# Exploring a nanobody interface with Kingella kingae RodA

Our target is the rod shape-determining protein RodA from Kingella kingae, or possibly one domain of it.

Here is its sequence: MNFEEMRLSTGLTIDAHNSQQIEISGKIYEFPVYLGDEVCPVAYQTEQEITLNDVQAAFEQGANVLLIGTGEKQRFVSPKLVAQAASLGVGLECMTTAAACRTYMLLRSEGRKVCAWLW

And here is our starting binder, a 122-residue nanobody: QVQLQESGGGLVQPGGSLTLSCAASGYLFDISLMGWFRQAPGKENEGVAAIGRSSGGTTYADSVKGRFTISRDNAKDTVYLRMNSLKPEDTAIYYCASAYSAILSRRFMDYWGQGTQVTVSS

Predicted structure:
């Protein structure tokens, strides 16, 4: 194992995905999922249900960026939620799920603490 | 501030059905999730099913998909777990839980009930 493999092995690795499922660290999950310290199921139908309490959960896990993968088409959460998250020191970033997966892996490779909600 | 009371547990034969109820009381305004966890003898507490408070989005553990159905009666602040096709492996204490976040993980649960026993045996 080299140093880059060790660094990546300390967190979740997104291996593959399609419109219904995502492979993370060798295991298959169905959307939607939350990626924090581990992969968790979530009880929301869409990103529009995310509240400041959900942002607080990511903040408490040490993240200053919360990625929101909105599926095949980009959608946005309310500007009010974005502003409230920023007041906690958390950047909310809405994008397609494919883009969120790429961004998640980029930020992790930079040693950044990042959480994600993916649909 | 939130109190959760489970009911409906009991003894049932394999293949049978039970419905658990969880009545919530107190200040529920910011609660995003209500759900069920279970702990079998000698095993870790695991999430079973959860329902979101706003749109009623649901999620289930793989081991219960297709057999269990979670539902909610908002007028009564009550959540139900309809358990069909019960197996001996479903034997556990079932706990109702609620959280300010909609993430189904025991570490994010803010309130817990006392539990109700479900025993599946012939």
């Amino acid at each position: 194992m080299n140093f880059e493999e060790m660094r990546l092995s300390t967190g979740l690795t997104i291996d593959a995905h399609n419109s219904q499922q995502i492979e993370i660290s060798g295991k298959i999950y169905e959307f939607p999922v939350y990626l924090g310290d581990e992969v968790c199921p979530v009880a929301y139908q869409t990103e529009q249900e995310i509240t400041l309490n959900d942002v607080q959960a990511a903040f408490e896990q040490g993240a200053n960026v919360l990625l929101i993968g909105t599926g095949e088409k980009q959608r946005f959460v309310s500007p009010k939620l974005v502003a409230q998250a920023a007041s906690l020191g958390v950047g909310l970033e809405c994008m397609t799920t494919a883009a969120a997966c790429r961004t998640y892996m980029l930020l992790r490779s930079e040693g950044r603490k990042v959480c994600a909600w993916l649909w | 501030q939130v109190q959760l009371q489970e009911s409906g547990g009991g003894l049932v034969q394999p293949g049978g059905s039970l419905t658990l109820s969880c009545a919530a009381s107190g200040y529920l305004f910011d609660i995003s999730l209500m759900g069920w966890f279970r702990q079998a003898p000698g095993k870790e507490n695991e999430g079973v099913a959860a329902i979101g408070r706003s749109s009623g989005g649901t999620t289930y553990a793989d081991s219960v998909k297709g057999r269990f159905t979670i539902s909610r009666d908002n007028a009564k602040d009550t959540v139900y777990l309809r358990m069909n096709s019960l197996k001996p492996e479903d034997t556990a204490i079932y706990y109702c839980a609620s959280a300010y976040s909609a993430i189904l993980s025991r570490r994010f649960m803010d309130y817990w009930g006392q539990g109700t026993q479900v025993t599946v045996s012939s």

The site centers on a target loop running from D37 to Q45. Around it lie the aromatic Y34 and W117 on strands, and E49, N53, D54, A57 and Q61 on helices. Numbering is sequential along each chain, with no antibody scheme.

Every structure and binding outcome we discuss is computed rather than measured. In each round, a script makes substitutions in the best design so far, which we call the parent.

## Round 1: G52S

We begin in CDR2 with G52S, and the variant is predicted to bind more tightly. Glycine only grazes target A43, whereas serine rests against it and hydrogen-bonds to target E49. A small hydroxyl plausibly suits that carboxylate. Elsewhere, binder T59 replaces L33 against target A43, and binder S105 gains a hydrogen bond to target E38. We carry G52S forward.

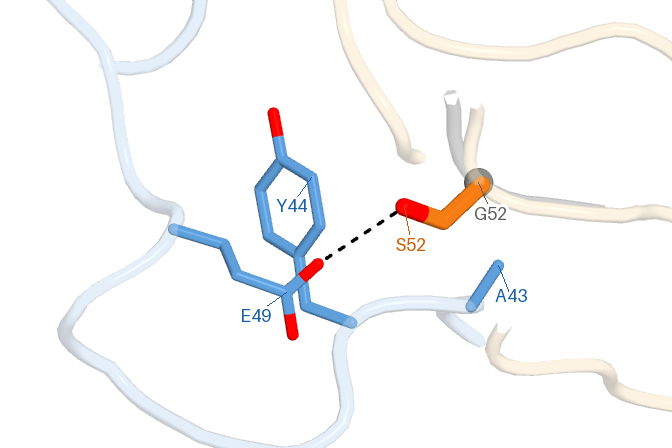
G52S, with the old side chain in gray, the new one in orange, and target A43, Y44 and E49 in blue. Dashes in these pictures mark polar contacts in a single prediction; the description keeps to bonds found in a majority of the models.

## Round 2: Y100L/I103F

With Y100L/I103F in CDR3, predicted affinity is far lower. Leucine scarcely reaches target N53, where tyrosine packs. Phenylalanine keeps isoleucine's target partners, Y34, C40 and W117, but binder A102 loses its backbone bond to target A43, and binder F108 leaves target Y34 and A57. The larger ring may displace the loop, though we cannot separate the substitutions. We keep neither.

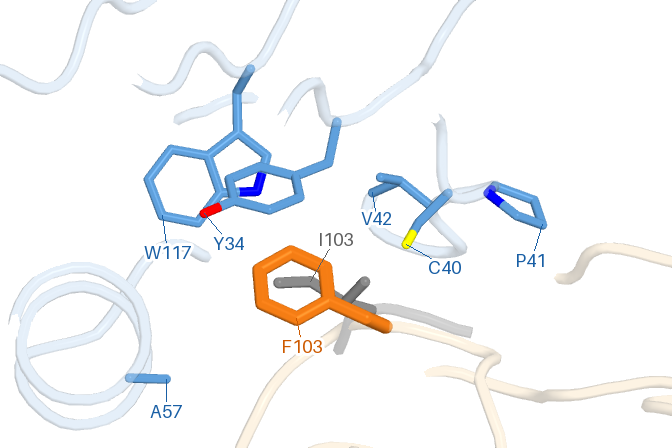
I103F among target Y34, C40, P41, V42, A57 and W117.

## Round 3: A102G

Next comes A102G in CDR3, and predicted affinity is higher. Alanine lies against target Y44, with its backbone bonded to target A43 and D54. Glycine keeps the D54 bond and trades the others for a backbone hydrogen bond to Y44. Although binder S105 loses its bond to target E38, removing the methyl may let the loop settle more comfortably. A102G joins the parent.

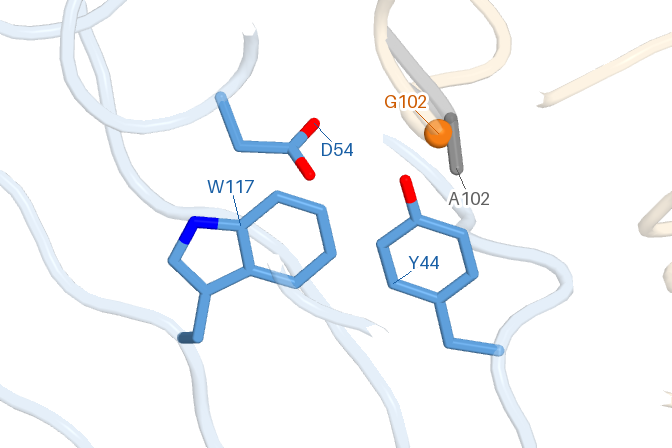
A102G beside target Y44, D54 and W117.

## Round 4: G102M

At the same position, G102M is predicted to bind far more weakly. The binder can no longer be placed reliably, so we have no new contacts to read. Perhaps methionine cannot fit where glycine brings the backbone up to target Y44 and D54. Glycine stays.

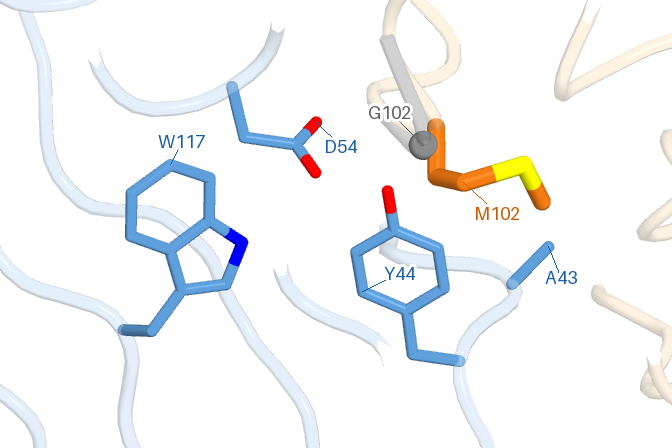
G102M with target A43, Y44, D54 and W117.

## Round 5: S55N/F108N

S55N/F108N changes CDR2 and CDR3 together, and predicted affinity is lower. Like the serine, binder N55 engages target Q45 and E49, now hydrogen-bonding to both. At 108, phenylalanine covers target Y34, A57 and Q61, while asparagine just brushes Q61. Losing that nonpolar cover seems the likelier cause, but neither change is tested alone. The parent stands.

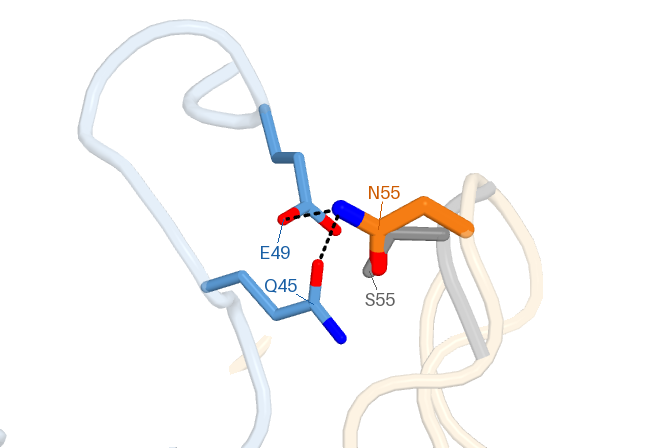
S55N next to target Q45 and E49.

## Round 6: I103L

I103L in CDR3 leaves predicted affinity about the same. Leucine still sits against target Y34 and W117, giving up only C40. This hydrophobic patch apparently accepts a differently branched side chain of equal size. With nothing gained, we retain isoleucine.

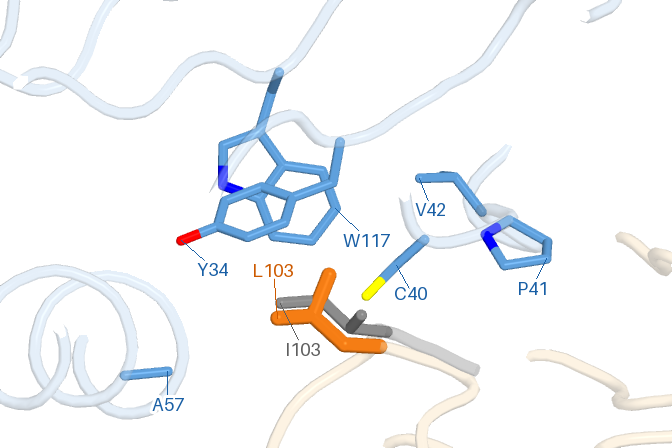
I103L among target Y34, C40, P41, V42, A57 and W117.

## Round 7: R107K

Further along CDR3, R107K is predicted to bind about as tightly as the parent. Arginine and lysine are both positive, and each forms a salt bridge with target D37, which is consistent with an even exchange. Arginine remains.

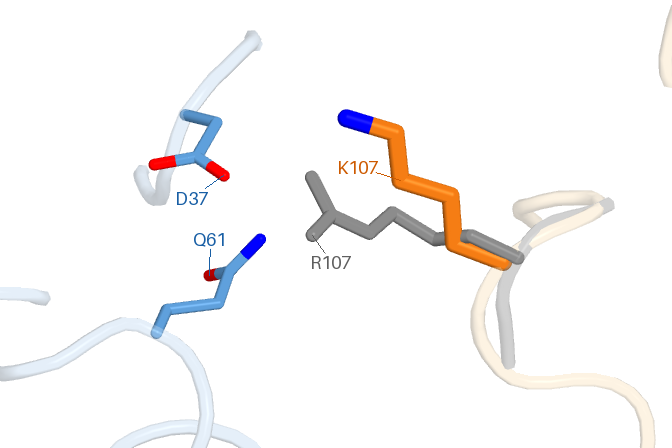
R107K near target D37 and Q61.

## Round 8: S52R/R107T

Now we pair CDR2 and CDR3 changes in S52R/R107T, and predicted affinity is far lower. No trustworthy arrangement of the complex emerges, so we reason from the parent. Arginine may be too bulky for serine's place beside target A43 and E49, despite its complementary charge. Threonine also cannot form the salt bridge to target D37. This round cannot apportion the loss, and both are discarded.

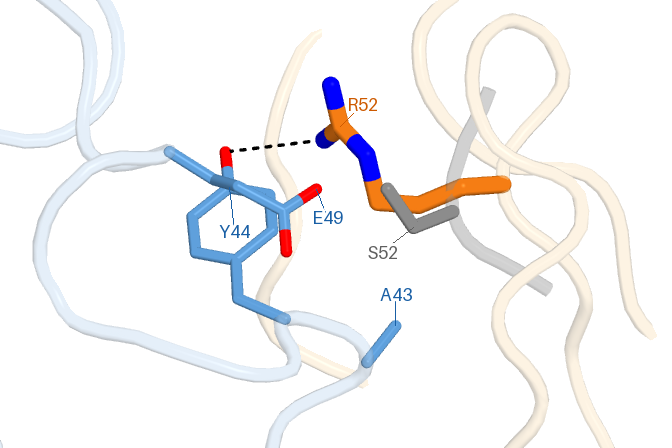
S52R with target A43, Y44 and E49.

## Round 9: F29G/L104F

F29G/L104F is predicted to bind more tightly. Position 29, in CDR1, makes no lasting contact with the target before or after. At 104, in CDR3, phenylalanine does what leucine does, leaning on target P41 and bonding to it backbone to backbone. Binder S105 regains its hydrogen bond to target E38. Aromatic rings often sit well on proline, but these contacts do not tell us which substitution helps. Both go forward.

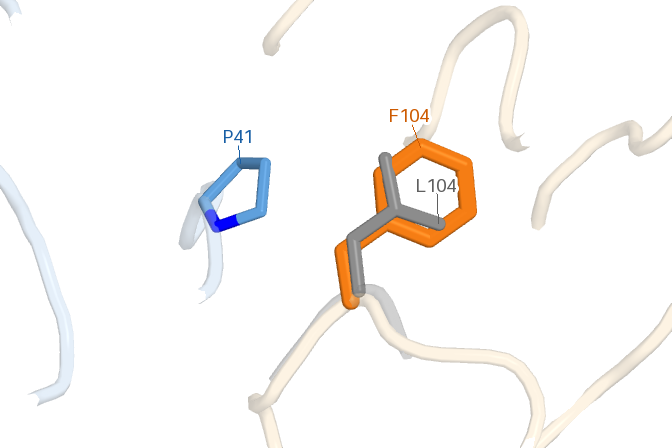
L104F beside target P41.

## Round 10: R107A

With R107A, predicted affinity is essentially unchanged. The salt bridge to target D37 disappears, and alanine finds no regular partner, while neighboring binder F108 picks up target Y34. Either the bridge contributes little or the new packing compensates. That makes S52R the stronger suspect in round 8. We keep the parent.

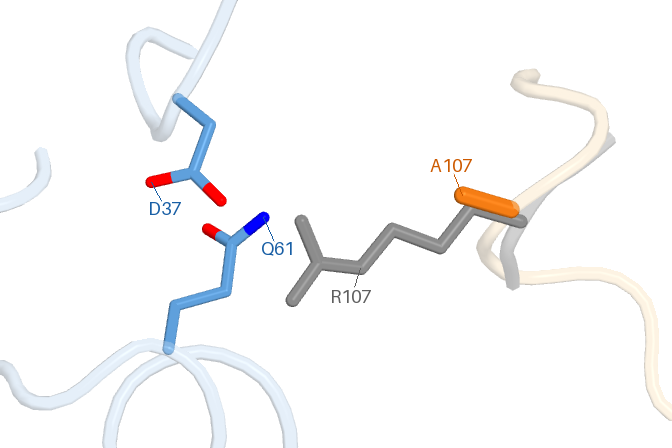
R107A with target D37 and Q61.

## Round 11: Y100F

Y100F in CDR3 makes little difference to predicted affinity. Both rings lie against target N53, so tyrosine's hydroxyl appears dispensable for this contact. The substitution is not retained.

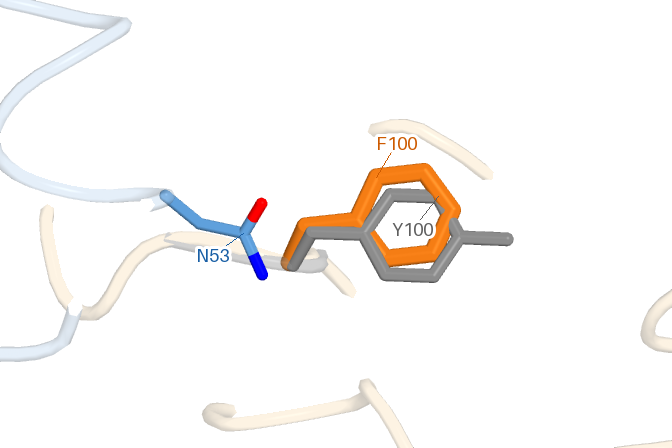
Y100F next to target N53.

## Round 12: S52E

Back in CDR2, S52E is predicted to bind more weakly. Serine's packing against target A43 and its hydrogen bond to target E49 give way to contact with target Y44 and a negative charge close to E49. Binder S54 also loses its bond to E49, and binder S32 and S55 lose packing, though binder S101 gains a bond to target D54. Charge repulsion and added bulk probably both matter. Serine stays.

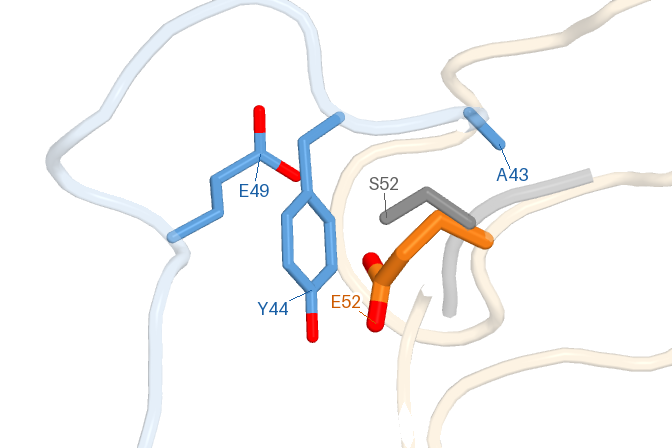
S52E beside target A43, Y44 and E49.

## Round 13: G57H

For G57H, also in CDR2, predicted affinity is about level with the parent's. Glycine only skims target A43 and Q45, while histidine settles against target Y44 and Q45. Other contacts appear, including a backbone bond from binder G102 to target A43, but binder S55 and T59 lose their packing. The gains and losses may cancel, and we keep glycine.

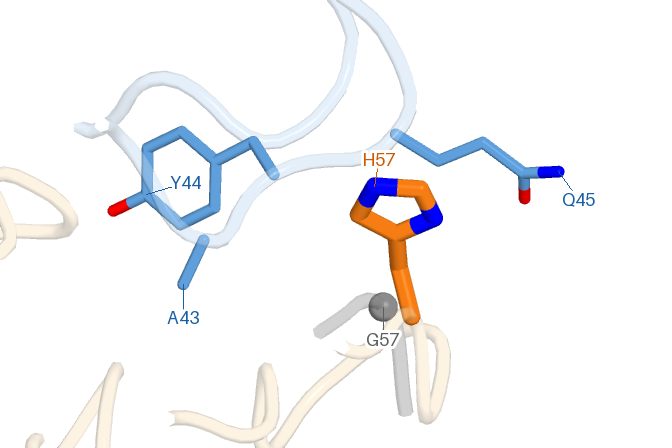
G57H alongside target A43, Y44 and Q45.

## Round 14: F104G

F104G removes a whole CDR3 side chain, and the variant is predicted to bind about as tightly. Packing against target P41 goes, as does the bond from binder S105 to target E38, but the backbone bond to P41 survives. So the backbone may be what counts here, which cautions us against crediting the ring for round 9. The parent keeps F104.

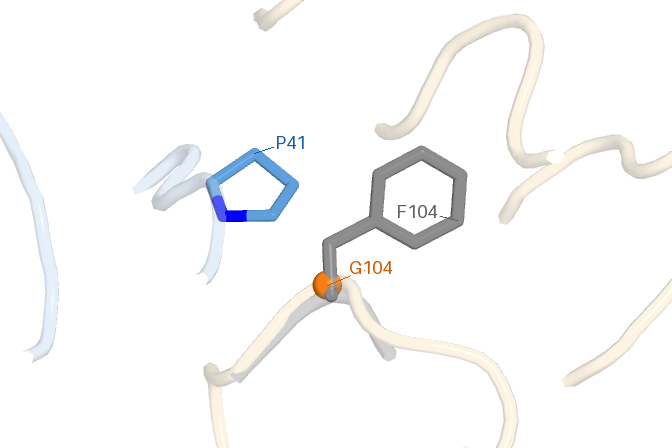
F104G next to target P41.

## Round 15: G102V

With G102V in CDR3, predicted affinity is far lower. Valine keeps the backbone bond to target D54, exchanges the one to target Y44 for one to A43, and presses against target Y44 and W117. Binder S32 loses contact with Y44, and binder S101 trades packing for a hydrogen bond at D54. These contacts alone do not explain so large a drop. Recalling alanine and methionine, we can infer that a side chain here crowds or strains the loop. We stay with glycine.

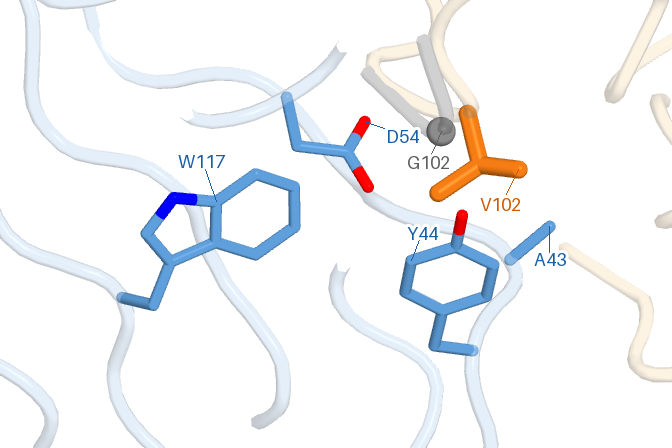
G102V among target A43, Y44, D54 and W117.

## Round 16: Y100W

Y100W leaves predicted affinity roughly where it is. Tryptophan meets target N53 just as tyrosine and phenylalanine do, and its larger ring finds no additional partner. Tyrosine remains.

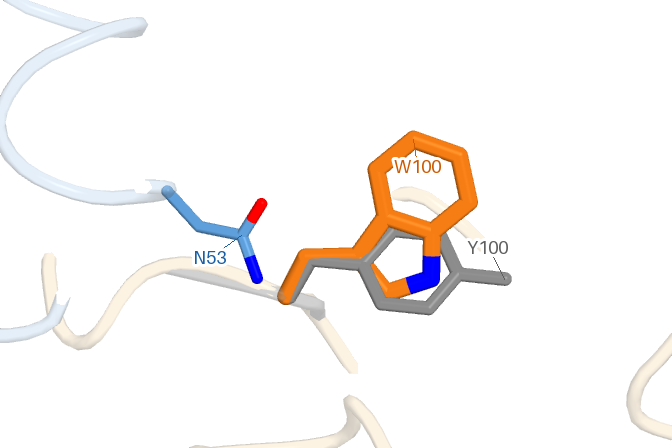
Y100W beside target N53.

## What this target wants from a binder

Our best design is F29G/G52S/A102G/L104F, the parent since round 9. It is predicted to bind far more tightly than the starting nanobody, and its interface is modelled with confidence.

Here is its sequence: QVQLQESGGGLVQPGGSLTLSCAASGYLGDISLMGWFRQAPGKENEGVAAISRSSGGTTYADSVKGRFTISRDNAKDTVYLRMNSLKPEDTAIYYCASAYSGIFSRRFMDYWGQGTQVTVSS

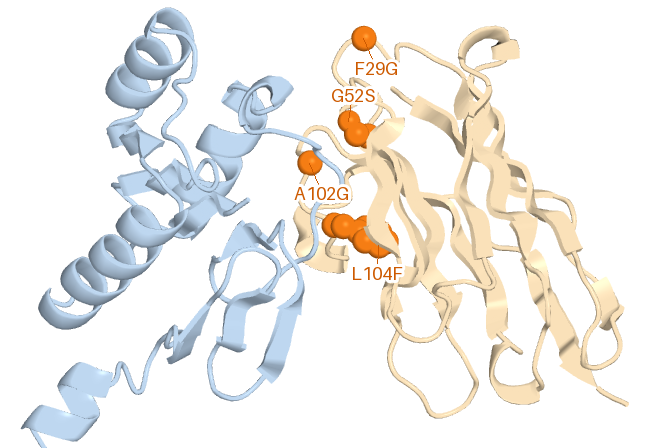
The whole final complex, with the target in pale blue, the binder in pale orange, and side chains that differ from the start as orange spheres.

The predictions favor a CDR3 that lays its backbone against the target. Glycine is preferred at binder 102, bonding to target Y44 and D54, while the backbone at 104 bonds to target P41. Between them, isoleucine or leucine at 103 suits target Y34 and W117. Binder F108, against target A57 and Q61, seems worth keeping, though that evidence comes from a paired substitution. Tyrosine, phenylalanine and tryptophan serve about equally at 100.

In CDR2, the predictions favor a small hydrogen-bond donor at 52, where serine joins binder S54 and S55 around target E49. They are largely indifferent to histidine at binder 57, to removing the ring at 104, and to losing the salt bridge at 107. The benefit of F29G/L104F is shown only for the pair.

What they disfavor is a side chain at binder 102, a negative charge or probably a bulky residue at 52, and the combinations Y100L/I103F and S55N/F108N. On this surface, higher predicted affinity seems to depend more on a close, unstrained fit than on adding contacts.